# Reshaping a minibinder against a toxin-like protein

The target is a snake toxin/toxin-like domain-containing protein from Cyprinodontiformes.

Target sequence: MRTVILAVLVFLLISQNEALRCYCGGKRRCSSSIETCVGSDSVCISASFYGVPNPFYFKGCYRERDCRTVNYPGISSASCCHSDLCNR

Starting binder sequence: QPFDFGKKIREFYDEETDKSYAAYITEKGNILIYEYEDDSVYISKDDEIYSFESSPDGEEPKYEKFNPSPAVQKIFDELRKEYEEYLSQ

In silico complex, binder last:
Amino acid sequence: MRTVILAVLVFLLISQNEALRCYCGGKRRCSSSIETCVGSDSVCISASFYGVPNPFYFKGCYRERDCRTVNYPGISSASCCHSDLCNR
Amino acid sequence: QPFDFGKKIREFYDEETDKSYAAYITEKGNILIYEYEDDSVYISKDDEIYSFESSPDGEEPKYEKFNPSPAVQKIFDELRKEYEEYLSQ
Repeated sequence: MRTVILAVLVFLLISQNEALRCYCGGKRRCSSSIETCVGSDSVCISASFYGVPNPFYFKGCYRERDCRTVNYPGISSASCCHSDLCNR
Repeated sequence: QPFDFGKKIREFYDEETDKSYAAYITEKGNILIYEYEDDSVYISKDDEIYSFESSPDGEEPKYEKFNPSPAVQKIFDELRKEYEEYLSQ
């Protein structure tokens, strides 16, 4: 009984921590200020387009491989991170 | 004649879609086009154009291949050619 209960509790804890969560905001369609990422290659992004005519930012789940393509000196800067709610 | 990298170097209007754009270029030759009406951003990479799209909640955000209008494609092609000429000087 104890061993099965402990195993179930450990399994539930592991399952609860599998998906990355990110702050969602800015120029992004957010249904909540926190979104749960779908893909295993997800990261949290915080990006600012400060050099365009109407500056904006966005935060949310993002593909890790796309992070390096959002930094354009004079136009935009972005940072990506791999831990829960790291893109504040 | 040299590009003003990181700053707006073109503005243009697309009659087919009724949208206005500003174009930018980086020192590495990446071309970025900003769309005024929706604050959308498109970037050239190699011979393809991509957009930075927001995603619905719970979906993976994307840097998606984008098929631009003829007017937008023309500006990407012109700026790429001008950049290649700049490099050859």

All structures and outcomes described here are computed predictions, and none has been measured.

## Y24S, Y34H, Y36Q and D39S

In the starting binder, our first incumbent, Y24 hydrogen-bonds to the target's G51 backbone and rests against its I75. Y34 covers target V52 and P53, Y36 also meets P53, and D39 makes a salt bridge to target K27 and a hydrogen bond to target N54.

The variant scores far below the incumbent and has no reliable placement on the target. Stripping so much aromatic surface from one patch is a plausible cause, though no single change can be blamed.

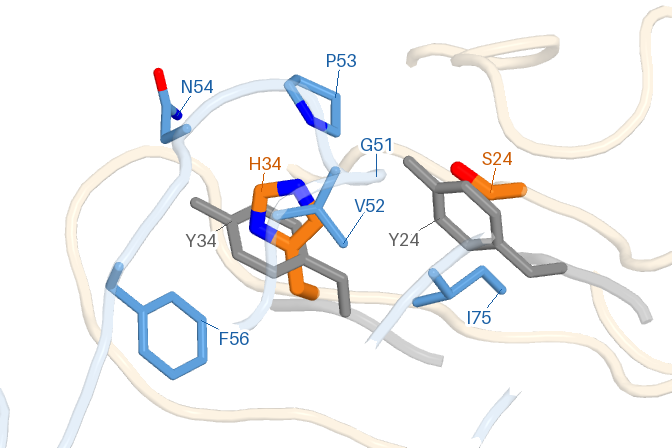
Y34H and Y24S near target G51, V52, P53 and I75, with old side chains gray, new ones orange and target residues blue. In every panel, a dashed line is a polar contact in that particular model; only those that persist from model to model count as bonds in the text.

## Y34R, F52Y, D57L and E59L

Binder Y34 lies on target V52 and P53, and binder F52 against target F49 and V70. In the loop, D57 hydrogen-bonds to target S31 near the like-charged E35, while E59 grazes target V38.

This combination scores far below the incumbent, with no convincing complex. A charge at 34 or a hydroxyl at 52 may sit badly against nonpolar neighbours.

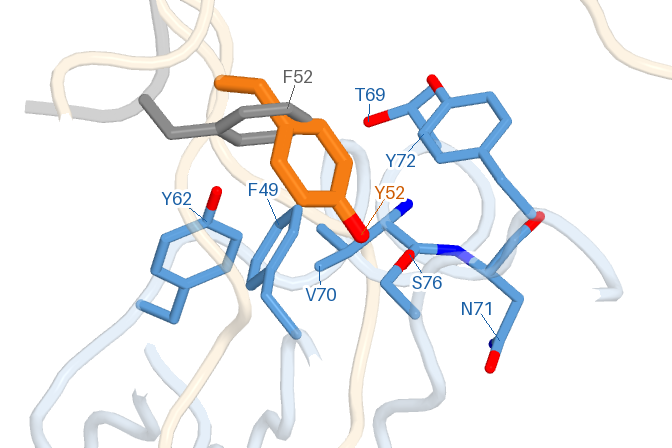
F52Y laid onto the earlier design's pose, near target F49, T69, V70 and Y72.

## Y36V and P61Q

Both changes fall in binder loops, where Y36 touches target P53 and P61 nestles against target R28, C61 and Y62.

The pair scores far below the incumbent, and its docking is uncertain. Valine may be too short to reach P53, or glutamine may fit poorly where proline sat; the variant cannot separate these possibilities.

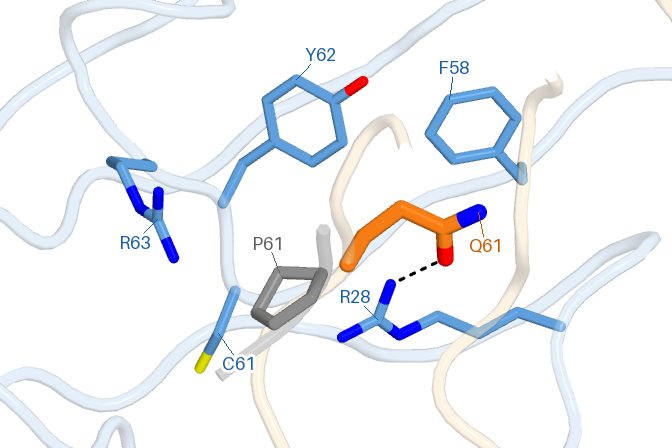
P61Q beside target R28, C61, Y62 and R63.

## D57Y and E59Q

Binder D57 hydrogen-bonds to target S31 but sits close to the target's acidic E35. E59 only brushes target V38.

The variant scores about level with the incumbent, which stays. Y57 lies along target R29, C30 and S31 and pairs its backbone with that of R29, while Q59 finds no lasting partner. The new contacts may simply offset the lost hydrogen bond.

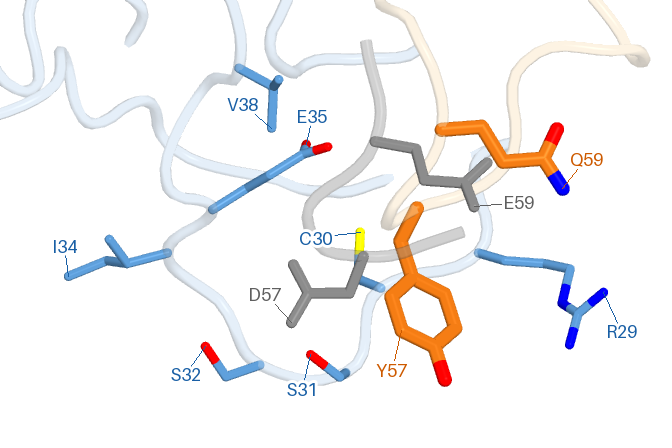
D57Y and E59Q near target R29, C30, S31, E35 and V38.

## Y24M, Y34M, E59I and E60M

On the binder's strands, Y24 engages target G51 and I75, and Y34 target V52 and P53. In the loop, E59 skims target V38, and E60 leans on target R63 near the like-charged D41.

Together these changes score far below the incumbent and leave no trustworthy binding geometry. Methionine is hydrophobic, but it may be a poor substitute for tyrosine's flat ring and hydroxyl. The loop changes could also contribute.

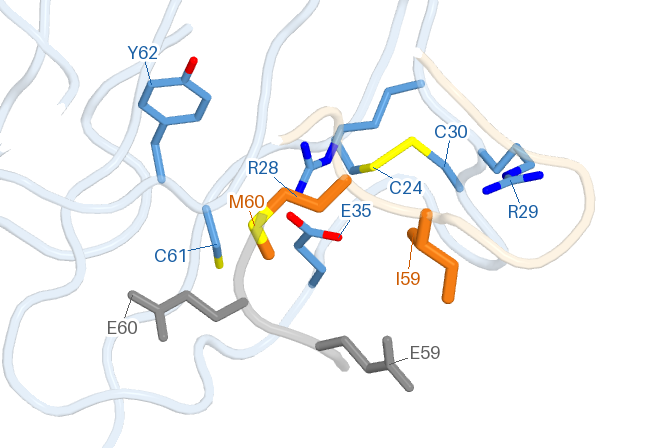
E60M and E59I laid onto the earlier design's pose, near target R28, R29, C61 and Y62.

## L32I and I43L

These changes swap isomers on neighbouring binder strands. L32 touches target Y72 and I75, and I43 also touches Y72.

The result is essentially a tie, so the incumbent stands. I32 keeps both partners, while L43 only grazes Y72. This patch seems to tolerate modest differences in aliphatic shape.

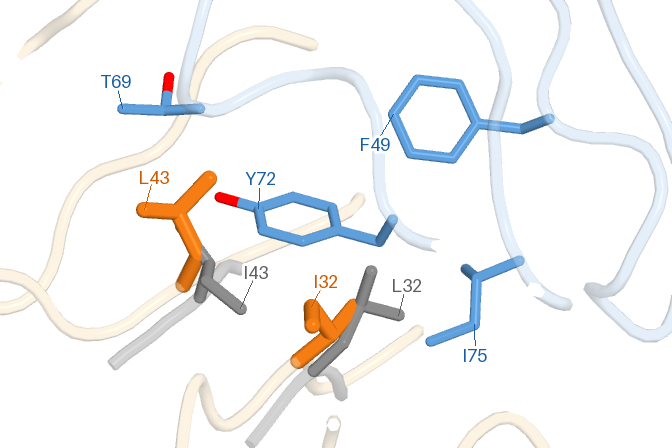
L32I and I43L beside target Y72 and I75.

## Y34A and K45F

Binder Y34 spreads over target V52 and P53, whereas K45, on the fourth strand, scarcely reaches target T69.

The variant scores about the same as the incumbent and is not kept. A34 still touches V52, and binder A22 now meets P53. The backbones of binder Y36 and D38 hydrogen-bond to target N54 as D39 lets go of it. The ring at 34 is thus dispensable here, perhaps because its neighbours compensate.

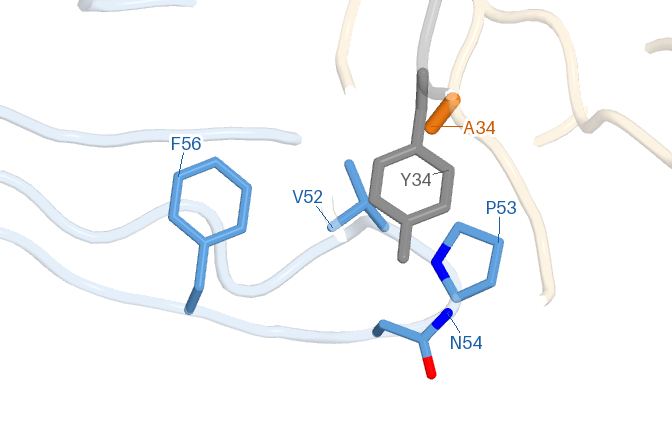
Y34A beside target V52, P53, N54 and F56.

## Y24E and F52I

Binder Y24 bonds to the target's G51 backbone and lies against its I75. F52 sits on target F49 and V70.

This variant scores far below the incumbent, and no dependable complex emerges. Glutamate cannot normally donate a hydrogen bond and would bring charge next to I75, which makes it a reasonable suspect, although it is not tested alone.

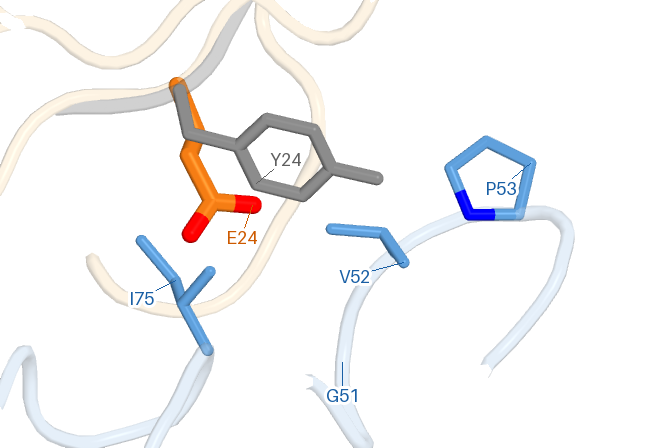
Y24E laid onto the earlier design's pose, near target G51, V52, P53 and I75.

## E53D and E59Y

Both glutamates belong to the binder's long loop. E53 has no persistent target contact, and E59 just reaches target V38.

The variant scores above the incumbent and replaces it. D53 still has no steady partner, and Y59 only brushes target S31, E35 and V38. Elsewhere, binder D39 gains a backbone-mediated hydrogen bond with target K27, and binder S54 with K27 and R28, while binder Y63 slips off target D66. The benefit may be indirect, through the way the loop settles.

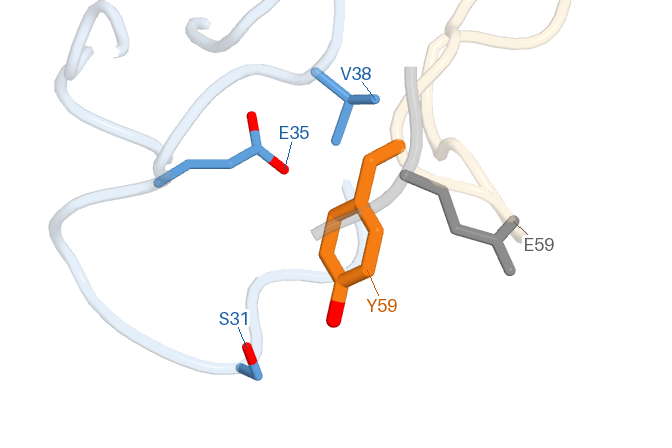
E59Y near target S31, E35 and V38.

## G6M and Y34F

Binder G6 lies at the edge of target P73, G74 and I75. In the new incumbent, Y34 hydrogen-bonds to target N54 as well as covering V52 and P53.

The pair scores far below the incumbent and cannot be placed with confidence. Phenylalanine lacks the hydroxyl, but alanine is tolerated at 34 in an earlier background, so crowding by methionine at 6 is at least as plausible.

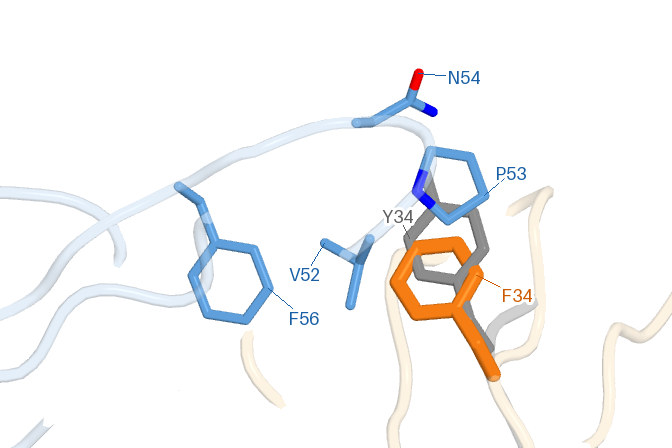
Y34F beside target V52, P53 and N54.

## F52I, E60Y, P61G and K62Y

In the incumbent's loop, F52 contacts target F49, F58 and V70, and E60 forms a salt bridge with target R63. P61 rests on target Y62, and K62 has no stable partner.

This set scores above the incumbent, and all four changes carry forward. I52 retains F49 and V70, Y60 lies against R63, and G61 makes no steady contact. The binder's new Y62 meets the target's Y62 and D66. Added aromatic packing may outweigh the lost salt bridge, though the credit cannot be divided. Isoleucine's acceptability here also strengthens the case against Y24E.

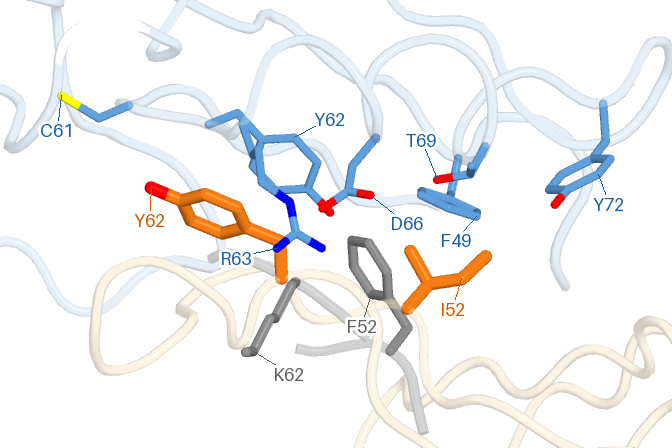
F52I and K62Y near target F49, Y62, R63 and D66.

## D39N and Y63L

Binder D39, on the fourth strand, touches target K27 and F56 and is salt-bridged to that lysine. Y63, in the loop, rests on target T69.

Scoring above the incumbent, this variant takes its place. N39 keeps the packing and makes backbone-mediated hydrogen bonds with target K27 and N54, while binder D53 takes over the salt bridge. L63 contacts target D66 and T69, with a backbone hydrogen bond to D66. Binder I52 also reaches target F58 and Y60 reaches target R28, although binder S54 loses contacts. The gain may come from satisfying backbone groups while K27 still has an acidic partner.

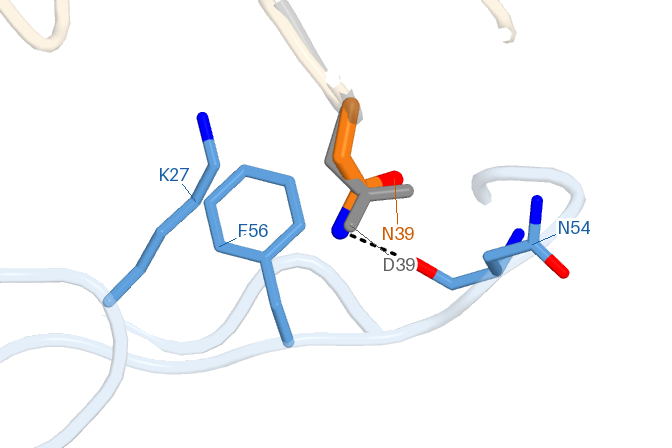
D39N beside target K27, N54 and F56.

## A22D, T26N, N39D and I52D

Binder A22 has no regular target contact, and T26 touches target Y72. N39 sits among target K27, N54 and F56, and I52 among target F49, F58 and V70.

The variant scores far below the incumbent. D22 hardly reaches target P53, N26 keeps Y72 and adds a backbone hydrogen bond, and D39 still bonds to K27 and N54. D52, however, leaves the hydrophobic patch, probably because burying a carboxylate is costly. The binder also loses D53's salt bridge and a backbone pairing between its G61 and target R63.

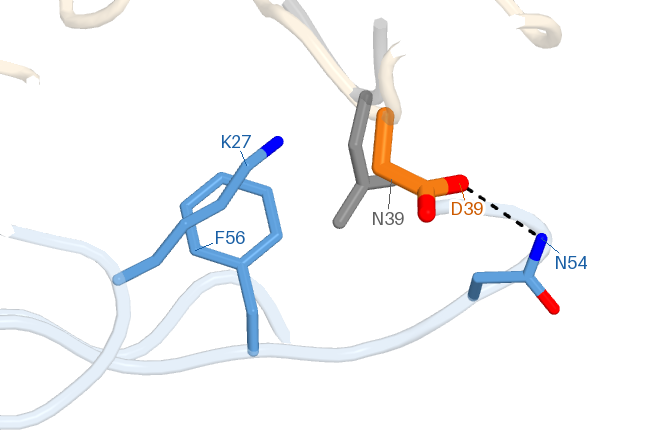
N39D beside target K27, N54 and F56.

## G6N and N39Y

Binder G6 skirts target P73, G74 and I75, while N39 hydrogen-bonds with target K27 and N54 and touches F56.

These changes score below the incumbent. N6 remains peripheral. Y39 lies against K27, N54 and F56 without the hydrogen bonds, and the binder's Y60 shifts from target R28 to V38 and C61. Extra bulk at 39 apparently does not repay the lost polar contacts.

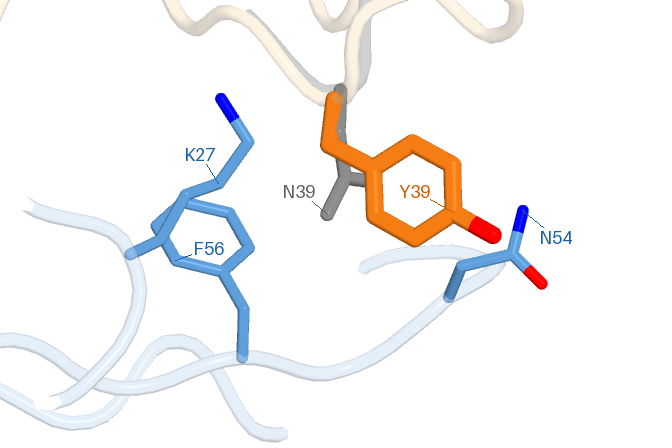
N39Y beside target K27, N54 and F56.

## Y24W, I31F, Y59F and Y62N

Binder Y24 holds the target's G51 backbone and touches its I75. I31 and Y59 only graze target Y72 and C61, respectively, and binder Y62 leans on target R63.

The result falls far below the incumbent. W24 covers target V52, P53 and I75 but lacks the G51 bond. F31 has no steady contact, F59 brushes target R29, and N62 meets target Y62. Binder G61 and L63 lose their backbone hydrogen bonds, and N30 leaves target Y72, so the damage may be spread across sheet and loop.

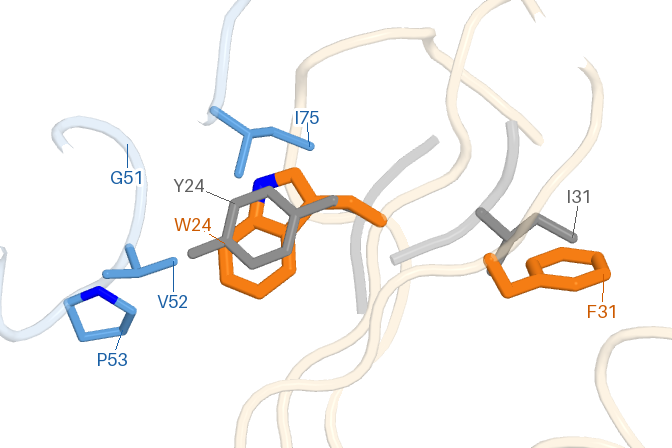
Y24W and I31F with target G51, V52, P53 and I75.

## N39R and L63M

Binder N39 links target K27 and N54 and touches F56. L63 sits against target D66 and T69, with a backbone hydrogen bond to D66.

The variant scores below the incumbent. R39 touches K27 and N54 without hydrogen-bonding and brings positive charge near the lysine. M63 keeps its packing, but its backbone bond moves to target R63, which loses its pairing with binder G61. Either disturbance could explain the drop.

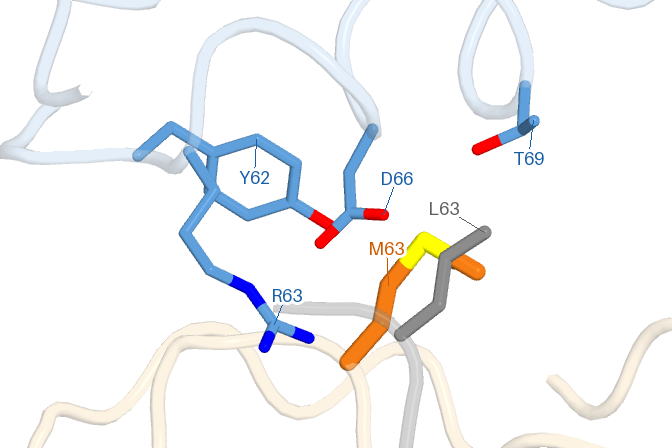
L63M near target R63, D66 and T69.

## What the predictions favor

The best design is the incumbent established by D39N and Y63L, which also carries F52I, E53D, E59Y, E60Y, P61G and K62Y. It scores far above the start, and its interface is confidently predicted.

Final binder sequence: QPFDFGKKIREFYDEETDKSYAAYITEKGNILIYEYEDNSVYISKDDEIYSIDSSPDGYYGYLEKFNPSPAVQKIFDELRKEYEEYLSQ

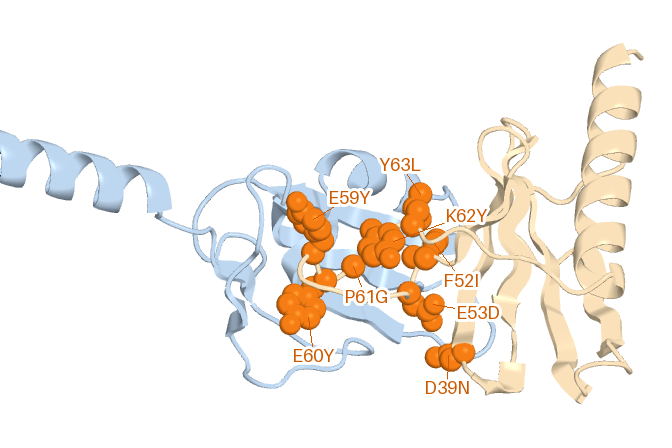
The final complex, with the target pale blue, the binder pale orange and side chains that differ from the start as orange spheres.

The predictions favor a binder sheet that covers the target's nonpolar surface. Binder T26, N30, L32 and I43 gather around target Y72, V41 meets target F49 and F56, and Y34 and Y36 cover target P53. Tyrosine looks preferable at 24, where it combines packing with a bond to the target's G51 backbone. Every variant replacing it scores far lower, though always with other changes present. Position 52 appears to need a hydrophobe, isoleucine or phenylalanine, against target F49, F58 and V70.

Around these contacts, the favored binder has a compact hydrogen-bonding residue at 39, asparagine in the best design, and an acid at 53 to pair with target K27. Its loop offers tyrosines at 60 and 62 to target R28 and R63, with G61 and L63 making backbone hydrogen bonds to R63 and D66. Because the changes come in groups, these preferences remain inferences, but the predictions argue against polar or charged groups at 52, large side chains at 39, giving up the tyrosine at 24 and, more tentatively, replacing the glycine at 6.